The target is a tetratricopeptide repeat protein from Pseudoalteromonas.

Target sequence: MARVGRLYAKSSGREYPQDFDKARYWLDKAIEQGNTSAFYYYAKLYENGTFGKKDPVKAFEYYHQGAEAGNMTAMYFVYEGYRDGKGVAADQEKAQHVLDECAEKGGSLCSDLKRVLGNLNRNQ

Starting nanobody, numbered sequentially along the chain: QVQLQESGGGLVQAGGSLRLSCAASGSVFGFISQGWYRQAPGKQRELVAVIHFSARMYADSVKGRFTISRDNAKNTVYLQMDSLRPEDTAVYYCNANKGPSGRLQYWGQGTQVTVSS

Every structure and outcome here is a computational prediction about the binding interface, and none has been measured.

## Trial 1: Position 53

The starting nanobody is our first template, the design to beat. Its Phe53, in the CDR2 loop, rests against the target's Phe77 and Leu109. Can the F53L variant out-bind it?

Yes, it is predicted to, and it becomes the template. Leu53 keeps Leu109 and trades Phe77 for Tyr76. A smaller, branched side chain may fit this hydrophobic patch more comfortably than a flat ring.

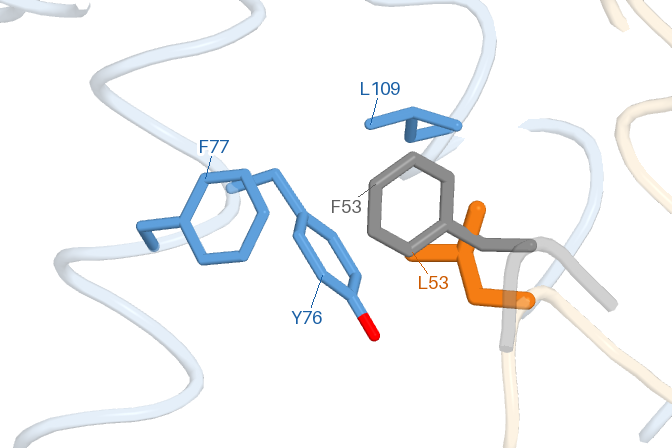
F53L, with the old side chain in gray, the new one in orange, and the target's Tyr76, Phe77 and Leu109 in blue. Throughout, dashed lines are the polar contacts of just the one model drawn; the text goes by what most predictions agree on, which may be fewer bonds.

## Trial 2: Position 99

Gly99, in CDR3, only grazes the target's Ser108. True or false: with G99R, predicted binding falls below the template's.

True, and by a wide margin. Arg99 finds no lasting partner, the binder shifts, and its Ile32 and Ser33 lose hold of the target's Asp112. In these surroundings, the added bulk seems to unsettle neighboring CDR1.

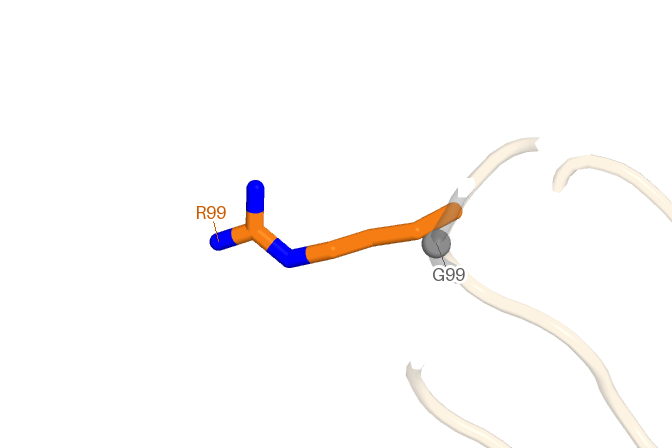
G99R, with the old binder overlaid on the new pose and no target residue near enough to draw.

## Trial 3: Positions 52, 54 and 97

In CDR2, His52 lies against the target's Tyr76, Asp112 and Leu113 and hydrogen-bonds to Leu109's backbone, while Ser54 has no regular partner. CDR3's Asn97 hydrogen-bonds to Asp112. What do H52F, S54R and N97R do to affinity?

They sharply reduce predicted affinity, leaving no reliable binding pose. Two hydrogen-bonding side chains are gone and two long, charged ones need room, but this trial cannot separate those effects.

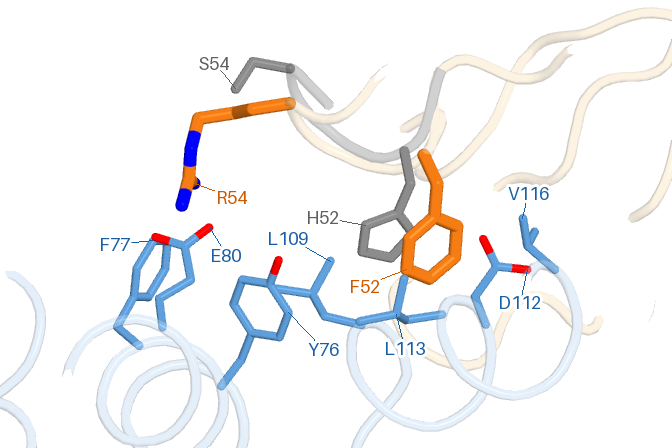
H52F and S54R, overlaid on the template's pose, near the target's Tyr76, Phe77, Glu80 and Leu113.

## Trial 4: Position 54

Ser54 makes no consistent contact with the target. Is S54R alone predicted to improve on the template?

No, they are roughly equal, so the template stays. Arg54 forms salt bridges with the target's Glu47 and Glu80 and leans on Phe77, but also approaches Lys44 and Lys86. Repulsion from these lysines may cancel the attraction.

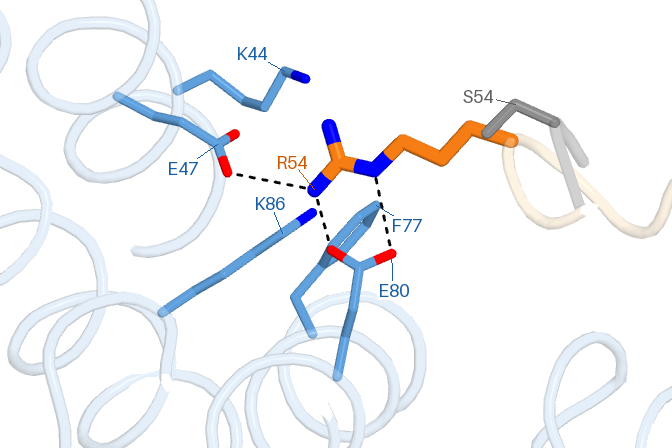
S54R with the target's Lys44, Glu47, Phe77, Glu80 and Lys86.

## Trial 5: Position 57

CDR2's Met57 nestles against the target's Leu113 and Leu120. Can the M57K variant bind more tightly than the template?

No, it is predicted to fall far short, with no dependable pose. Lysine is about as long as methionine but ends in a charge, which is probably costly to bury among leucines.

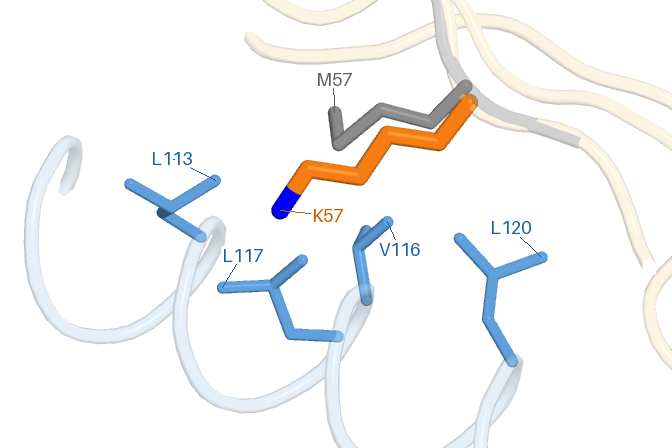
M57K, overlaid on the template's pose, with the target's Leu113, Val116, Leu117 and Leu120.

## Trial 6: Positions 50, 53 and 58

Within CDR2, Val50 touches the target's Val116, Leu53 meets Tyr76 and Leu109, and Tyr58 brushes Leu120. True or false: V50N, L53F and Y58M together weaken predicted binding.

True, severely, and no convincing complex emerges. The starting design bound with Phe53 in the model, so that reversal alone is an unlikely cause. Polar Asn50 facing hydrophobic Val116 is a plausible suspect, though it is not isolated.

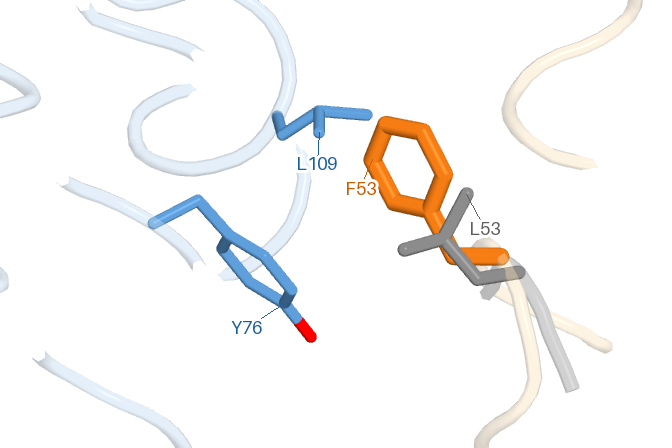
L53F, overlaid on the template's pose, with the target's Tyr76 and Leu109.

## Trial 7: Positions 99, 101 and 102

In CDR3, Gly99 skims the target's Ser108, Ser101's backbone hydrogen-bonds to Ser111, and Gly102 lightly touches Asp112 and Arg115. How do G99N, S101Q and G102D affect affinity?

They lower it, according to the prediction. Asn99 and Asp102 find no stable partners, and Gln101 merely grazes Ser108. The binder's His52 gains a hydrogen bond to Asp112, but Ile32 and Ser33 lose that residue, and the binder's Arg103 nears the target's like-charged Arg115. Removing two flexible glycines may reshape the loop unfavorably.

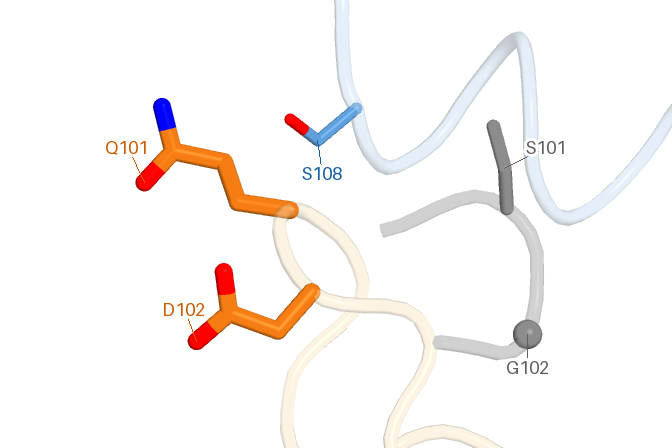
S101Q and G102D near the target's Ser108, with the old binder overlaid on the new pose.

## Trial 8: Positions 33, 100 and 101

CDR1's Ser33 hydrogen-bonds to the target's Asp112 and Arg115. In CDR3, Pro100 sits against Ser108 and Ser101's backbone bonds to Ser111. Should we expect S33E, P100D and S101P to improve on the template?

No, they are a large predicted step backward, with no trustworthy pose. Two new acids near Asp112 could be repelled, and proline constrains the backbone and cannot donate a hydrogen bond. Any of these might contribute.

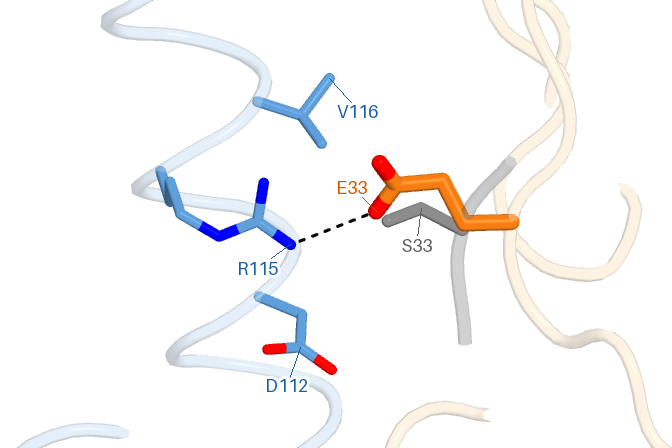
S33E with the target's Asp112, Arg115 and Val116.

## Trial 9: Positions 32, 50 and 58

CDR1's Ile32 presses on the target's Ser108, Leu109 and Asp112, while Val50 meets Val116 and Tyr58 skims Leu120. Can a variant with I32V, V50N and Y58F out-bind the template?

No, its predicted binding is far poorer, and its placement is uncertain. The replacements at 32 and 58 are conservative, while V50N is shared with trial 6. Suspicion of Asn50 grows, without proof.

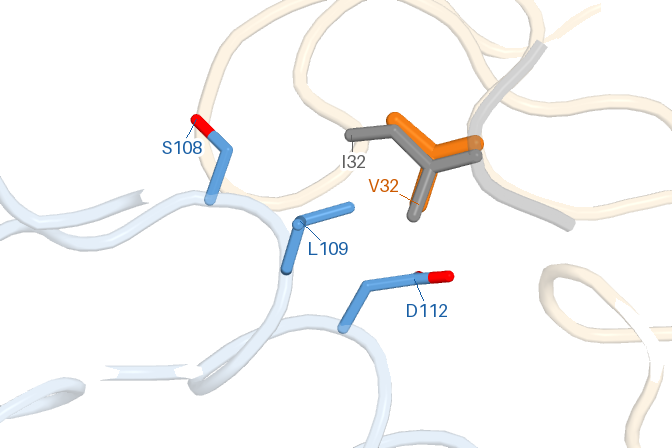
I32V, overlaid on the template's pose, with the target's Ser108, Leu109 and Asp112.

## Trial 10: Positions 50, 99 and 102

Val50 rests on the target's Val116, Gly99 brushes Ser108, and Gly102 brushes Asp112 and Arg115. True or false: with V50L, G99D and G102N, the binder is predicted to hold less well.

True, much less well, and no credible pose is found. Leucine stays hydrophobic but may be too large here. The same two glycines also disappear as in trial 7, so we cannot blame position 50 alone.

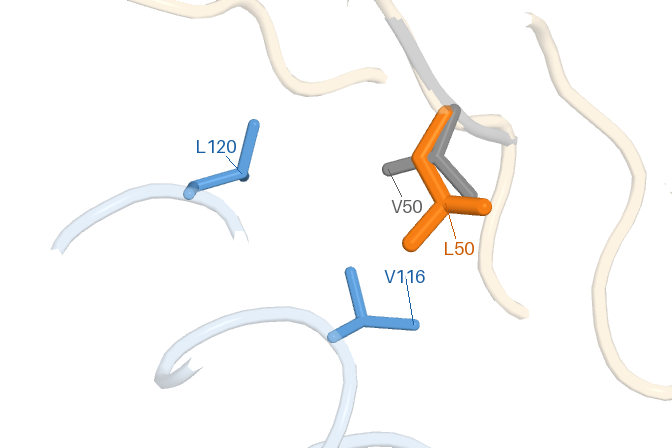
V50L, overlaid on the template's pose, with the target's Val116 and Leu120.

## Trial 11: Positions 32, 100 and 105

Ile32 contacts the target's Ser108, Leu109 and Asp112, Pro100 contacts Ser108, and CDR3's Gln105 just reaches Arg115. What happens to affinity with I32R, P100N and Q105D?

Predicted affinity drops. Arg32 hydrogen-bonds to Ser108 and forms a salt bridge with Asp112, while Asn100 and Asp105 make only glancing contacts. The binder's Asp60 gains a hydrogen bond to Gln124, but Ser33 loses both of its own, and framework Leu47 leaves Val116. The new bonds apparently do not repay these losses.

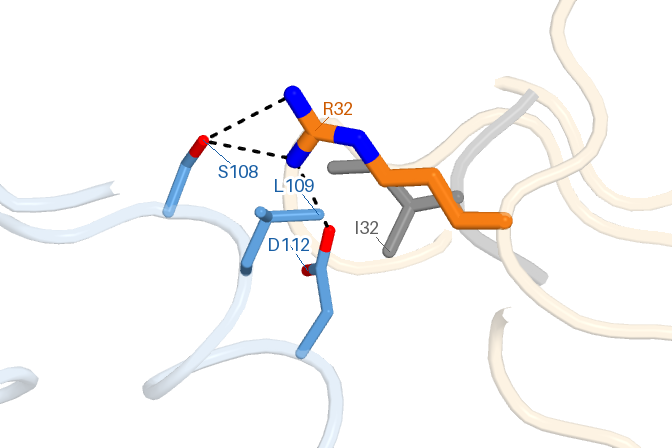
I32R with the target's Ser108, Leu109 and Asp112.

## Trial 12: Positions 52, 54 and 55

His52 touches the target's Tyr76, Asp112 and Leu113 and bonds to Leu109's backbone, while CDR2's Ser54 and Ala55 lack steady partners. Are H52F, S54R and A55L a predicted improvement?

Yes, and all three enter the template. Phe52 lies among Tyr76, Leu109, Asp112, Leu113 and Val116, Arg54 again pairs with Glu47 and Glu80, and Leu55 rests on Glu80 and Arg83. Broader packing by CDR2 seems to outweigh a loosening of Ile32's contacts.

Since S54R alone tied, the gain probably needs one or both of the others. Trial 3 now casts suspicion on N97R, although it also lacked Leu55.

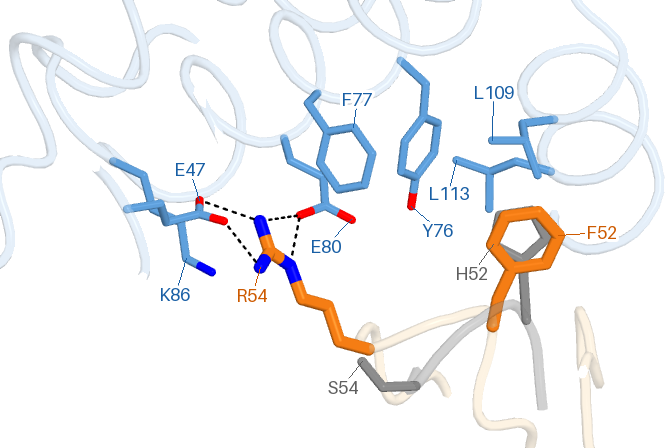
H52F and S54R with the target's Glu47, Tyr76, Phe77, Glu80, Leu109 and Leu113.

## Trial 13: Positions 32, 99 and 100

Ile32 now only grazes the target's Leu109 and Asp112, Gly99 grazes Asp112, and Pro100 grazes Ser108 and Asp112. Can I32V, G99R and P100G together beat the template?

Yes, predicted binding strengthens, and all three are carried forward. Val32 settles against Leu109 and Asp112, Arg99 hydrogen-bonds to Thr73 and Ser108 and lies along Leu109, and Gly100's backbone bonds to Asp112. Some contacts elsewhere, including Phe52's with Val116, are lost.

Recall that G99R alone did badly in trial 2. A smaller residue at 32, a flexible glycine at 100 or the altered CDR2 may now let the arginine reach its partners.

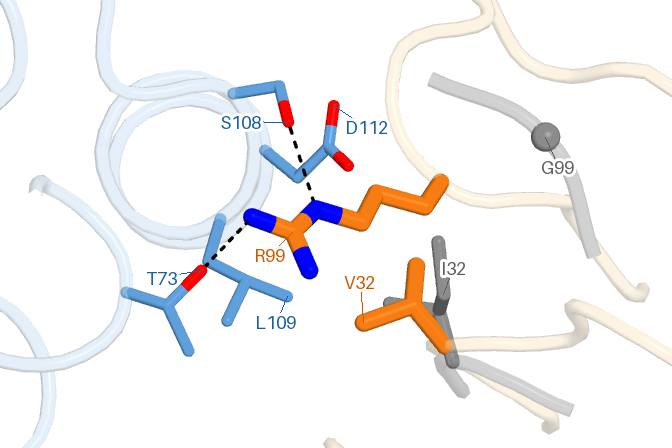
G99R and I32V with the target's Thr73, Ser108, Leu109 and Asp112.

## Trial 14: Position 58

Tyr58 makes only slight contact with the target's Leu120. True or false: Y58Q weakens predicted binding.

False, it is expected to bind about as well, and the template is unchanged. Gln58 touches Leu120 just as lightly, suggesting that this side chain contributes little.

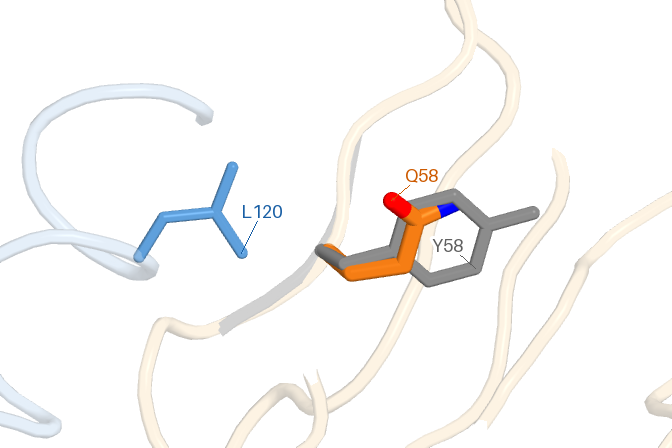
Y58Q with the target's Leu120.

## Trial 15: Positions 52, 55 and 101

Phe52 sits among the target's Tyr76, Leu109, Asp112 and Leu113, Leu55 lies on Glu80 and Arg83, and Ser101 brushes Asp112. What do F52H, L55E and S101D do to affinity?

They greatly reduce it in the prediction. His52 keeps the same neighbors and regains its bond to Leu109's backbone, while Asp101 skims Ser111. Glu55 forms a salt bridge with Arg83 but sits near like-charged Glu80, against which the binder's Arg54 no longer packs. Repulsion may contribute, though the contacts do not fully explain so large a loss.

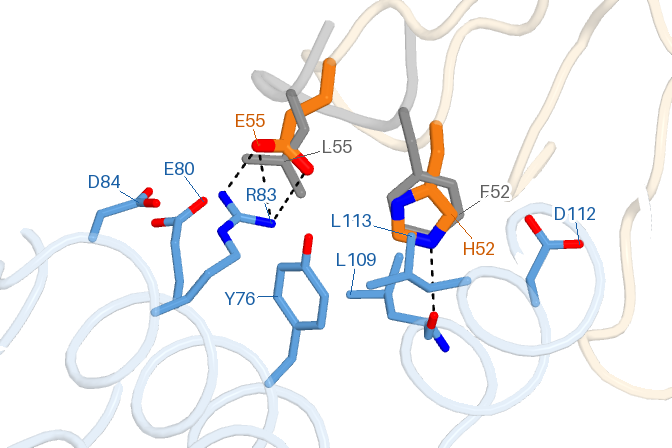
F52H and L55E with the target's Tyr76, Glu80, Arg83, Leu109 and Leu113.

## Trial 16: Positions 32, 52 and 57

Val32 touches the target's Leu109 and Asp112, Phe52 touches those plus Tyr76 and Leu113, and Met57 spans Leu113 and Leu120. Would V32W, F52W and M57V be predicted to improve on the template?

No, they are a major setback, leaving no well-defined pose. Two tryptophans may crowd the surface around Leu109, and valine may lack methionine's reach, but we cannot apportion the loss.

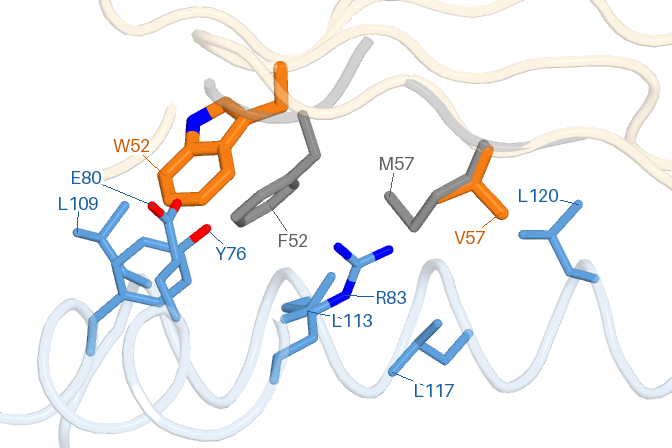
F52W and M57V, overlaid on the template's pose, near the target's Tyr76, Leu109, Leu113 and Leu120.

## What this target wants

The best design comes from trial 13 and carries I32V, H52F, F53L, S54R, A55L, G99R and P100G. Its interface is modelled with confidence, and it is predicted to bind far better than the starting nanobody.

Final sequence: QVQLQESGGGLVQAGGSLRLSCAASGSVFGFVSQGWYRQAPGKQRELVAVIFLRLRMYADSVKGRFTISRDNAKNTVYLQMDSLRPEDTAVYYCNANKRGSGRLQYWGQGTQVTVSS

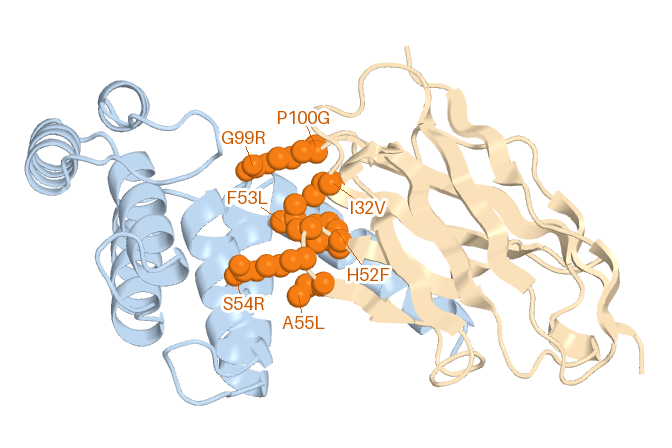
The final complex, with the target in pale blue, the binder in pale orange and the changed side chains as orange spheres.

The predictions favor well-fitted hydrophobic side chains on the target's helical face. The binder's Val32, Phe52 and Leu53 gather around Leu109, Val50 covers Val116, and Met57 spans Leu113 and Leu120. From the framework, Leu47 meets Asn119 and Leu120, Tyr37 hydrogen-bonds to Asn119, and Glu46 rests on Asn123.

Beside this core, they favor Arg54 paired with the target's Glu47 and Glu80, in company with Leu55 against Glu80 and Arg83. In CDR3, Arg99 reaches Thr73 and Ser108 when its surroundings permit, while the backbones of Gly100 and Gly102 bond to Asp112 and Arg115. Position 58 appears tolerant.

The clearest thing to avoid is lysine at 57. Less certainly, since they came in combinations, the predictions disfavor replacing Val50 or Gly102, arginine at 97, tryptophans at 32 and 52, and new acids near the target's Glu80 or Asp112. A salt bridge alone is no guarantee of better predicted binding, especially when like charges sit nearby or existing contacts are lost.